# Mutations in a nanobody designed against a Bacillus phosphotransferase

The target was a Bacillus phosphotransferase, or possibly one domain of it. The site comprised two helical stretches and adjoining loops, including the end of the chain, and mixed charged with hydrophobic side chains. All structures and binding effects here were computed, not measured.

Target sequence: IIHRDMHLSNVIFKYNEFQGFIDFELLERNVRVFDLCYCCTSILSELYSDEELRRKWQHIISKIFEGYNKQNILMKEELQSIWYVMLSIQVIFITYFVQLKDLLKLNEEMFFWIFANKETIEELIESSVQI

Starting nanobody: EVQLVESGGGLVQPGGSLRLSCAASGYTAGIKKMGWYRQAPGKGREFVAAISSSLDPTYADSVKGRFTISRDNSKNTVYLQMNSLRAEDTAVYYCAARLREERFTIYWGQGTQVTVSS

Predicted starting complex, target first:
């Protein structure tokens, strides 16, 4: 957690630079999506060590999105962006940890795991919407 | 494409009742859930109630016991019976629908004003 938290402002800044290339109109909405995704990927970094812990992560993020959606309405574009924002966060941490071999390896493995599990992750997001 | 048209809003005194209706038209065969959200002035839109095609309702904590959602699948219409209305229920009420095949799309109505005032 400390390794990810001590550079949060830099992560947000670098994310905003990256997002400006992709989708200018969604910048404001991406701030709250970024916060959700940052929380989710930080939890995954602590639970990544085996498949059972990664299944616990899936349950945890389902509850996080469910709880968030009770108080907030994420728009279509925001919901569609969640998987991509999770990947973008991993790219940022891969770049940040380029000289810290174990953290680099972890964040690369997380990136590819998130990539391979798109359907599962998007199903969890879809089912968390109250409507 | 689905279109949603709300009706039944109005002015009512505290303790009173209103019944909102929302009729869906267009590609209604794929509707998974229909429901209601509301937005008070200066606040974000918040969930009120939803009901699935299998008639399983869910409610926000703030309305449980006072509001009842129901659905007539043959008419593609959802109803919100609002009883024991309070001033804090004053808001624009929006009908919402979601389709099975459009994973992240929420269809919205234009909204109907509910005002609870003595």
């Amino acid at each position: 957690i400390i390794h990810r938290d001590m550079h949060l402002s830099n992560v947000i800044f670098k994310y905003n630079e990256f997002q400006g290339f992709i989708d200018f109109e969604l910048l404001e909405r991406n701030v709250r999506v970024f916060d959700l995704c940052y929380c989710c990927t930080s939890i995954l970094s602590e639970l990544y060590s085996d498949e059972e812990l990664r299944r616990k992560w899936q349950h945890i993020i389902s509850k996080i999105f469910e709880g968030y959606n009770k108080q907030n309405i994420l728009m279509k574009e925001e919901l569609q962006s969640i998987w991509y924002v999770m990947l973008s966060i991993q790219v940022i941490f891969i770049t940040y940890f380029v000289q810290l071999k174990d953290l680099l390896k972890l964040n690369e493995e997380m990136f590819f795991w998130i990539f391979a599990n798109k359907e599962t992750i998007e199903e969890l997001i879809e089912s968390s919407v109250q409507i | 494409e689905v279109q949603l048209v709300e009706s039944g809003g109005g002015l009512v005194q505290p303790g009173g009742s209103l019944r909102l209706s929302c009729a869906a038209s267009g590609y209604t065969a794929g509707i998974k859930k229909m429901g209601w959200y509301r937005q008070a002035p200066g606040k974000g839109r918040e969930f009120v109630a939803a009901i699935s095609s299998s008639l399983d309702p869910t409610y926000a904590d703030s309305v449980k016991g006072r509001f009842t959602i129901s659905r007539d699948n043959s008419k593609n219409t959802v109803y919100l019976q609002m009883n024991s209305l309070r001033a804090e229920d004053t808001a624009v009420y929006y009908c919402a629908a979601r389709l099975r095949e459009e994973r992240f799309t929420i269809y919205w109505g234009q909204g109907t004003q509910v005002t609870v005032s003595s």

Numbering runs sequentially along each chain rather than by an antibody scheme. The nanobody's CDR3 loop lay against both helices, its framework met target Ile73, and several of its side chains surrounded the target's last residue, Ile131.

## Round 1: Val50 and Asp98

The nanobody received valine in place of Ala50 (CDR2) and aspartate in place of Arg98 (CDR3). Both original residues contacted target Ile131, and Arg98 hydrogen-bonded to the target backbone at Glu126 and Ile131. The pair was predicted to impair binding severely and was dropped. No reliable pose emerged; aspartate probably could not replace a long hydrogen-bond donor beside an acidic helix.

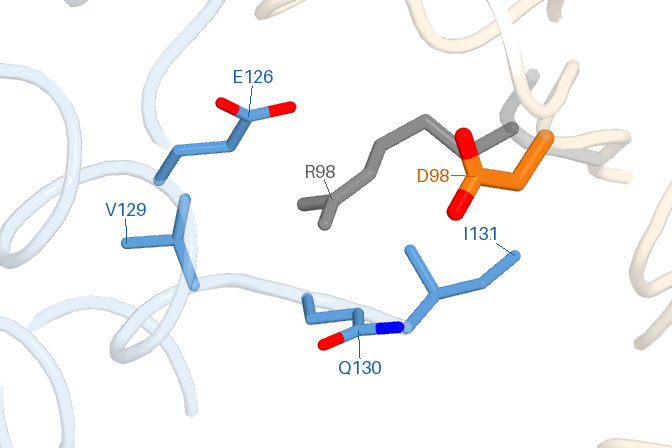
Aspartate in place of Arg98 near target Glu126 and Ile131, with the old side chain gray, the new orange and the target blue. In every panel, a dashed line is a polar contact in that particular model; only those that persist from model to model count as bonds in the text.

## Round 2: Gly55, Asp58 and Leu106

This round put glycine in place of Leu55, aspartate in place of Thr58 and leucine in place of Ile106. The first two positions, in CDR2, had no stable target contact, while Ile106 in CDR3 rested against target Ile131. The modelled interface improved, and all three mutations were kept. Leu106 preserved the Ile131 contact, framework Phe47 joined it, and Asp58 grazed target Gln130. Closer packing around the target's tail may have helped, but no mutation was isolated.

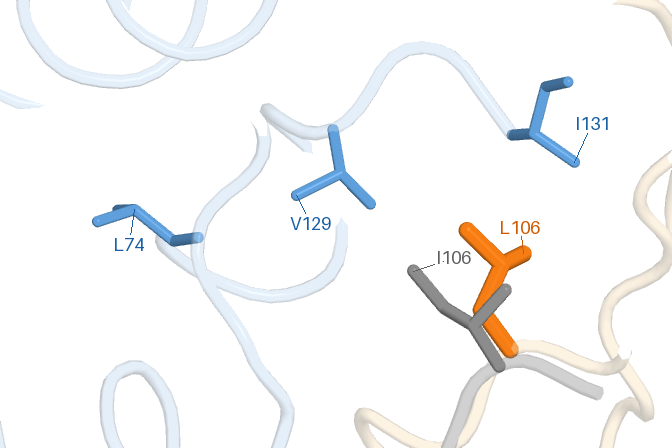
Leucine in place of Ile106, with target Leu74, Val129 and Ile131.

## Round 3: Ser35, Tyr98 and Val104

Serine went in place of Gly35 (CDR1), tyrosine in place of Arg98 and valine in place of Phe104 (CDR3). Gly35 had brushed target Ile131, Arg98 had bonded to that residue's backbone, and Phe104 had nestled among target Leu79, Gln80, Glu122, Ile125 and Glu126. The variant was expected to be a much weaker binder than the best design so far. Its placement was uncertain, plausibly because valine underfilled the space between the helices and tyrosine could not reproduce arginine's bonding.

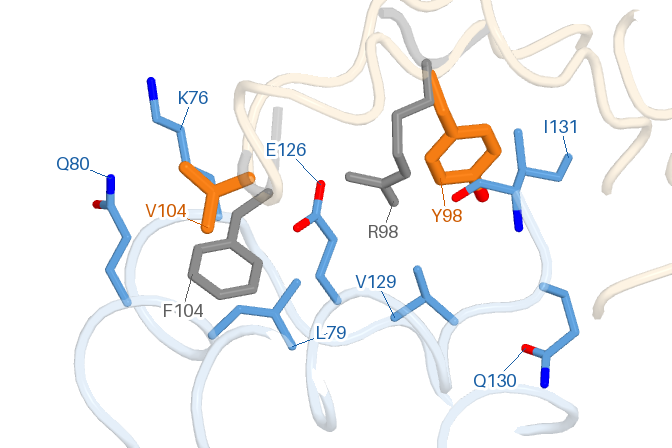
Valine in place of Phe104 and tyrosine in place of Arg98, overlaid on the earlier pose near target Leu79, Glu126 and Ile131.

## Round 4: Pro58, Val103 and Leu104

The mutations were proline in place of Asp58, valine in place of Arg103 (CDR3) and leucine in place of Phe104. Asp58 had grazed target Gln130, Arg103 had formed salt bridges with target Glu119, Glu122 and Glu126, and Phe104 had spanned the helices. The modelled interface deteriorated sharply, leaving no dependable pose. Losing a positive charge opposite clustered glutamates was one likely cause.

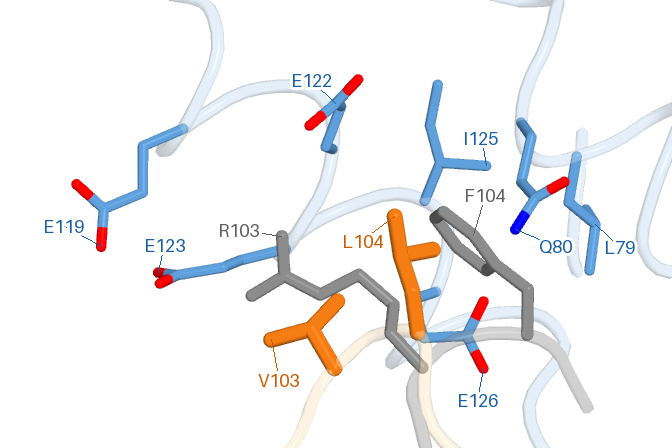
Leucine in place of Phe104 and valine in place of Arg103, with target Leu79, Glu119, Glu122 and Glu126.

## Round 5: Asp35 and Leu104

Aspartate was tried in place of Gly35, beside target Ile131, with leucine in place of Phe104, between the target helices. Together they were predicted to impair binding greatly. The complex was unresolved; a charge beside a hydrophobic residue or the loss of the broad aromatic ring could each have contributed.

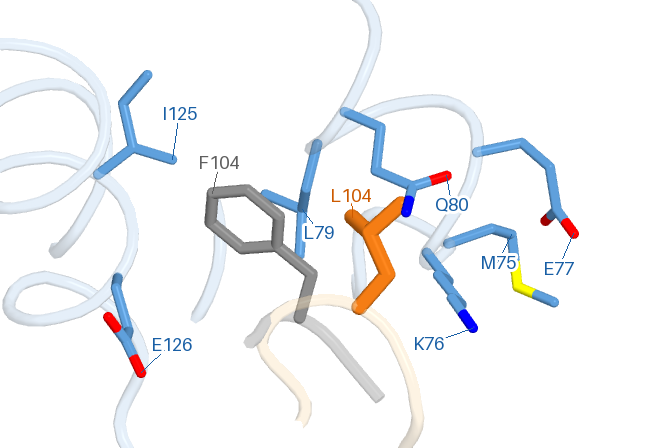
Leucine in place of Phe104, superimposed on the earlier pose near target Leu79, Gln80 and Ile125.

## Round 6: Tyr35, Gly103 and Tyr104

This variant carried tyrosine in place of Gly35, glycine in place of Arg103 and tyrosine in place of Phe104. The originals had met the target's Ile131, glutamate cluster and paired helices, respectively. A far weaker binder was expected, and the round 2 design remained the best so far. No pose was trustworthy. Glycine cannot form salt bridges, and either tyrosine may have crowded its surroundings.

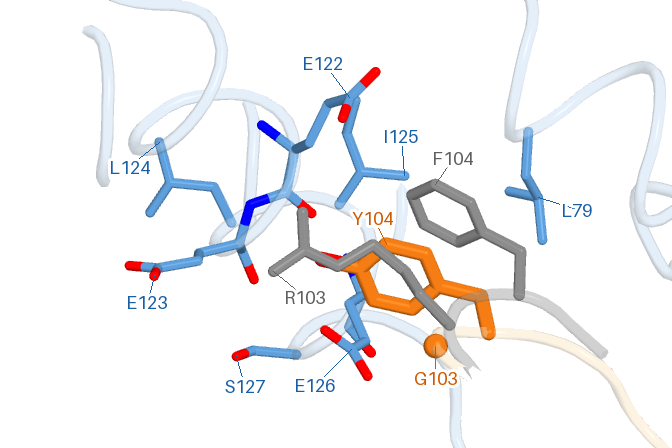
Tyrosine in place of Phe104 and glycine in place of Arg103, overlaid on the earlier pose near target Leu79, Glu122 and Glu126.

## Round 7: Gly54, Thr57 and Asn105

CDR2 received glycine in place of Ser54 and threonine in place of Pro57, both without lasting target contacts. CDR3 received asparagine in place of Thr105, which had hydrogen-bonded to target Lys76. The modelled interface improved greatly, and all three were carried forward. Asn105 lay against Lys76, while the CDR2 positions still made no persistent contact. These contacts did not explain the gain, though altered loop flexibility was a possibility.

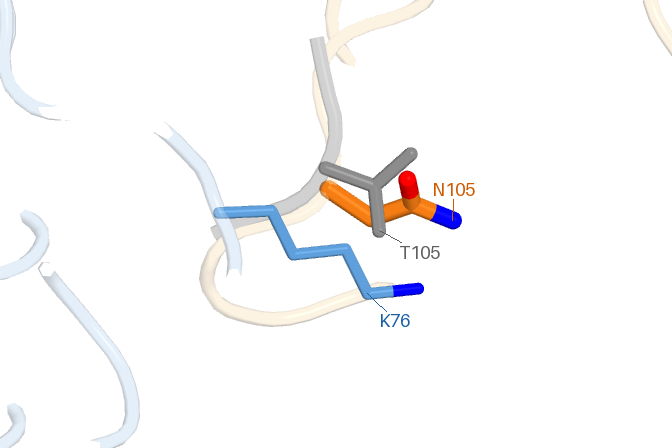
Asparagine in place of Thr105, beside target Lys76.

## Round 8: Thr96, Leu104 and Asp105

CDR3 took threonine in place of Ala96, leucine in place of Phe104 and aspartate in place of Asn105. On the target, Ala96 had skimmed Ile131, Phe104 had contacted both helices and Asn105 had touched Lys76. The combination was predicted to impair binding severely. It gave no reliable pose, perhaps because branched threonine crowded the target's tail or leucine fitted the helices poorly.

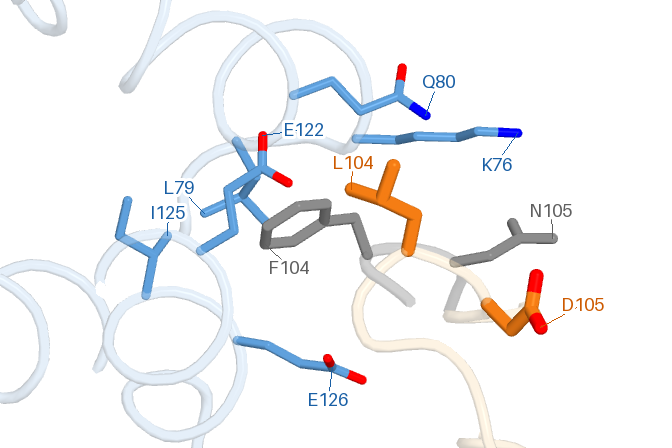
Leucine in place of Phe104 and aspartate in place of Asn105, set on the earlier pose near target Lys76, Leu79 and Ile125.

## Round 9: Arg35, Asn58 and Leu96

Arginine went in place of Gly35, asparagine in place of Asp58 and leucine in place of Ala96. Gly35 and Ala96 had lightly touched target Ile131, and Asp58 target Gln130. The modelled interface deteriorated drastically, with no settled arrangement. The small residues at 35 and 96 had probably left room for Ile131 that larger ones took away.

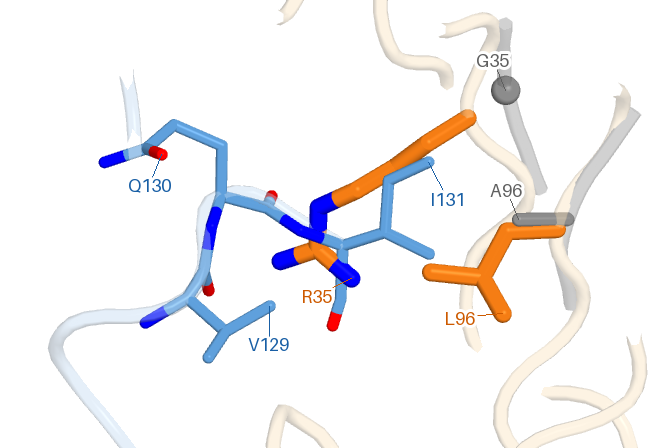
Arginine in place of Gly35 and leucine in place of Ala96, overlaid on the earlier pose near target Val129, Gln130 and Ile131.

## Round 10: Asp35, Ser103 and Ile104

This round combined aspartate in place of Gly35, serine in place of Arg103 and isoleucine in place of Phe104, at positions facing the target's Ile131, glutamates and helices, respectively. The result was expected to be a much weaker binder than the round 7 design and could not be placed reliably. Serine was presumably too short, as well as uncharged, to engage the glutamates, although the other mutations may have mattered equally.

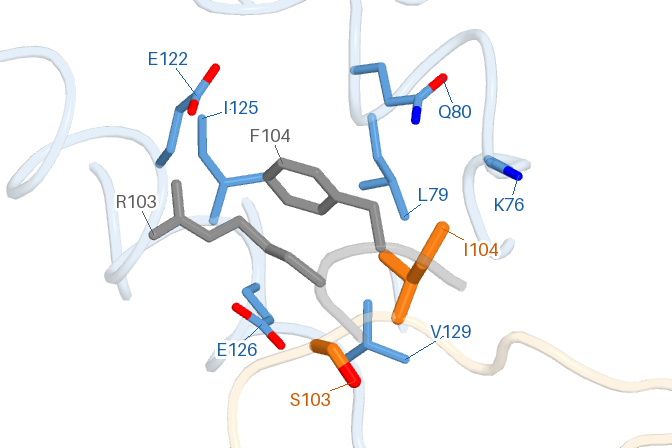
Isoleucine in place of Phe104 and serine in place of Arg103, superimposed on the earlier pose near target Leu79, Glu122 and Glu126.

## Round 11: Asp105 and Ile106

Aspartate was put in place of Asn105, which lay against target Lys76, and isoleucine in place of Leu106, which contacted target Ile131. The pair was predicted to improve binding and was retained. Asp105 formed a salt bridge with Lys76, and the restored Ile106 still met Ile131. Binder Tyr37 and Arg98 gained hydrogen bonds to the target backbone at Ile131 and Glu126, respectively, and binder Trp108 reached target Met75. Charge pairing was a plausible cause, though not tested alone, suggesting that round 8 had suffered from its other mutations.

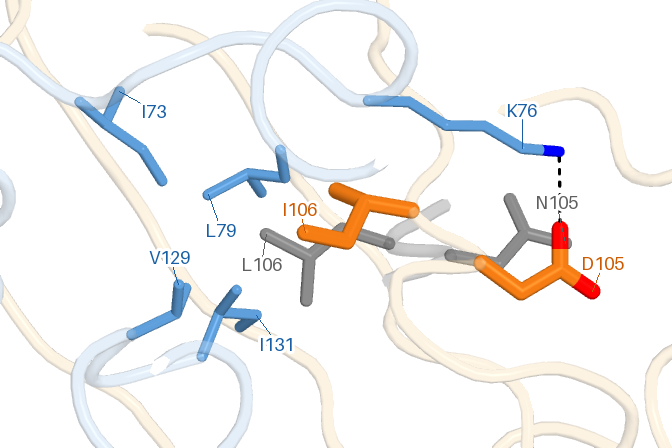
Isoleucine in place of Leu106 and aspartate in place of Asn105, with target Lys76 and Ile131.

## Round 12: Leu104 and Tyr105

The mutations were leucine in place of Phe104, between the target helices, and tyrosine in place of Asp105, the partner of target Lys76. The modelled interface deteriorated steeply, and no credible pose remained. Removing aromatic packing and the adjacent salt bridge together probably loosened CDR3.

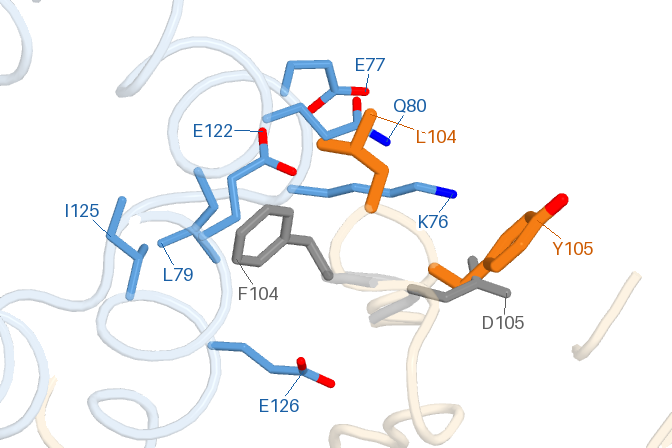
Leucine in place of Phe104 and tyrosine in place of Asp105, set on the earlier pose near target Lys76, Leu79 and Ile125.

## Round 13: Glu35, Tyr58 and Phe98

Glutamate went in place of Gly35, tyrosine in place of Asp58 and phenylalanine in place of Arg98. Gly35 had bordered target Ile131, and Asp58 now lacked a stable contact. Arg98 had made backbone hydrogen bonds and a salt bridge with target Glu126. A far weaker binder was expected, with no well-defined pose. Phenylalanine could supply neither polar interaction, and glutamate likely suited Ile131 poorly.

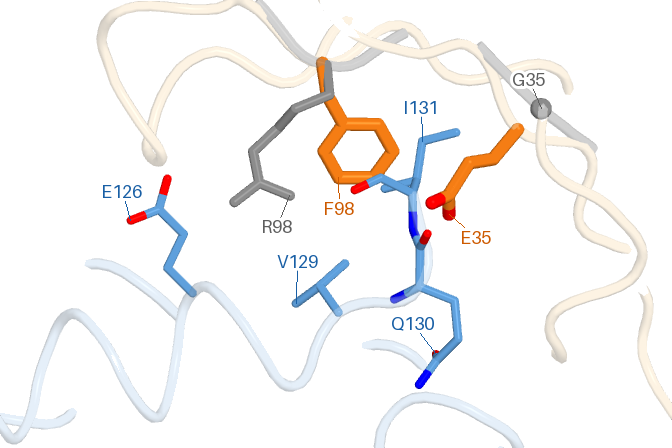
Phenylalanine in place of Arg98 and glutamate in place of Gly35, overlaid on the earlier pose near target Glu126 and Ile131.

## Round 14: Glu34, Asn58 and Leu106

This variant had glutamate in place of Met34 (CDR1), asparagine in place of Asp58 and leucine in place of Ile106. Met34 had grazed target Ile131, Ile106 had rested against it, and Asp58 had no regular partner. The mutations were predicted to impair binding greatly.

Glu34 and Leu106 kept similar contacts, and Asn58 brushed target Gln130. Despite gains including a salt bridge from binder Lys32 to target Glu126, framework Tyr37 and Arg45 lost hydrogen bonds to target Ile131 and Ile73, and framework Glu46 left target Gln71. Position 34 usually points into the nanobody core, so a buried charge may have disturbed the framework, particularly as Leu106 had been tolerated earlier.

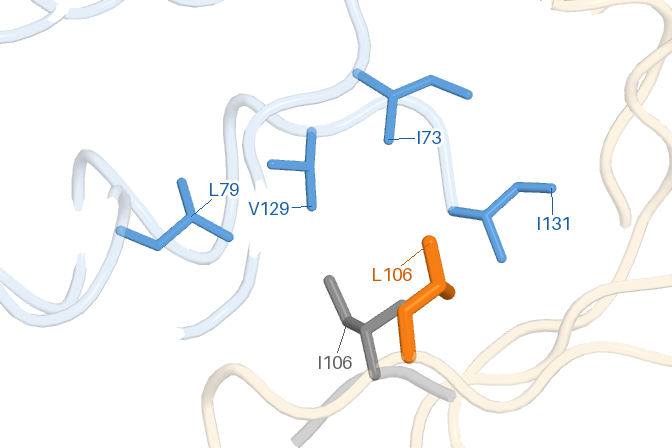
Leucine in place of Ile106, with target Ile73, Leu79, Val129 and Ile131.

## Round 15: Glu96, Lys98 and Tyr104

CDR3 received glutamate in place of Ala96, lysine in place of Arg98 and tyrosine in place of Phe104. Ala96 and Arg98 had flanked target Ile131, Arg98 also pairing with target Glu126, while Phe104 had bridged the helices. The modelled interface deteriorated severely, leaving the pose uncertain. Glutamate may have intruded on Ile131, so the two conservative mutations could not be judged separately.

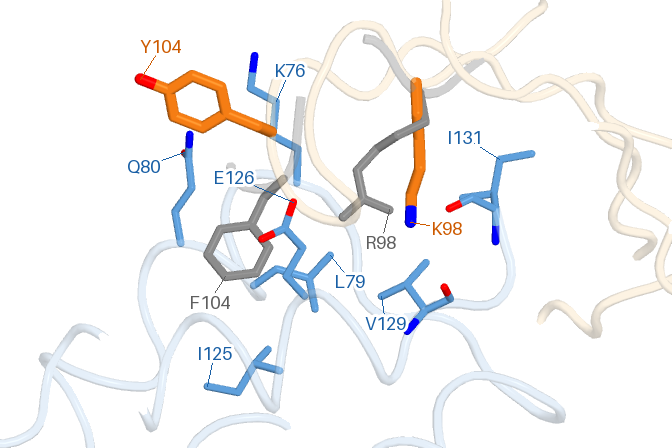
Tyrosine in place of Phe104 and lysine in place of Arg98, superimposed on the earlier pose near target Leu79, Glu126 and Ile131.

## Round 16: Gly103 and Thr105

Glycine was tried in place of Arg103 and threonine in place of Asp105, the partners of the target's glutamate cluster and Lys76. The variant was expected to be a much weaker binder and was discarded. It had no reliable pose. Since Thr105 had been accommodated in the starting design, losing arginine was the likelier cause.

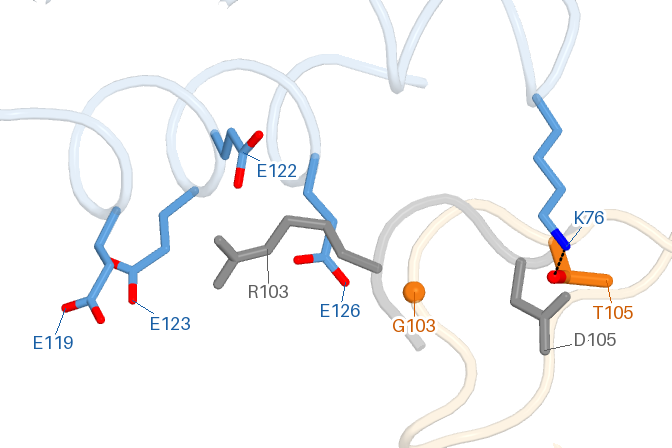
Glycine in place of Arg103 and threonine in place of Asp105, with target Lys76, Glu119, Glu122 and Glu126.

## The final design and the target's preferences

The round 11 design was the best overall and was expected to be a far stronger binder than the start. It carried Gly54, Gly55, Thr57, Asp58 and Asp105, and its interface was predicted with confidence.

Final nanobody: EVQLVESGGGLVQPGGSLRLSCAASGYTAGIKKMGWYRQAPGKGREFVAAISSGGDTDYADSVKGRFTISRDNSKNTVYLQMNSLRAEDTAVYYCAARLREERFDIYWGQGTQVTVSS

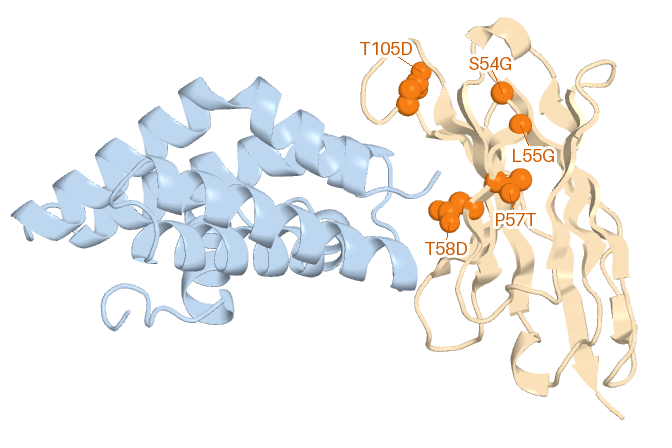
The final complex, with the target pale blue, the binder pale orange and side chains differing from the start as orange spheres.

The predictions favored a CDR3 matched to the target helices: arginine at 103 against the glutamates, phenylalanine at 104 against Leu79 and Ile125, and aspartate at 105 opposite Lys76. Around target Ile131, they favored binder Arg98 and Tyr37 as hydrogen-bond donors, isoleucine or leucine at 106, and small residues at 35 and 96. Framework Tyr37, Arg45 and Trp108 covered target Ile73, while the peripheral CDR2 positions accepted change.

The predictions disfavored bulk or charge at binder positions 35 and 96, an acidic residue at 34, and replacement of Arg98, Arg103 or Phe104. Because every round combined mutations, these preferences for individual positions remained inferences.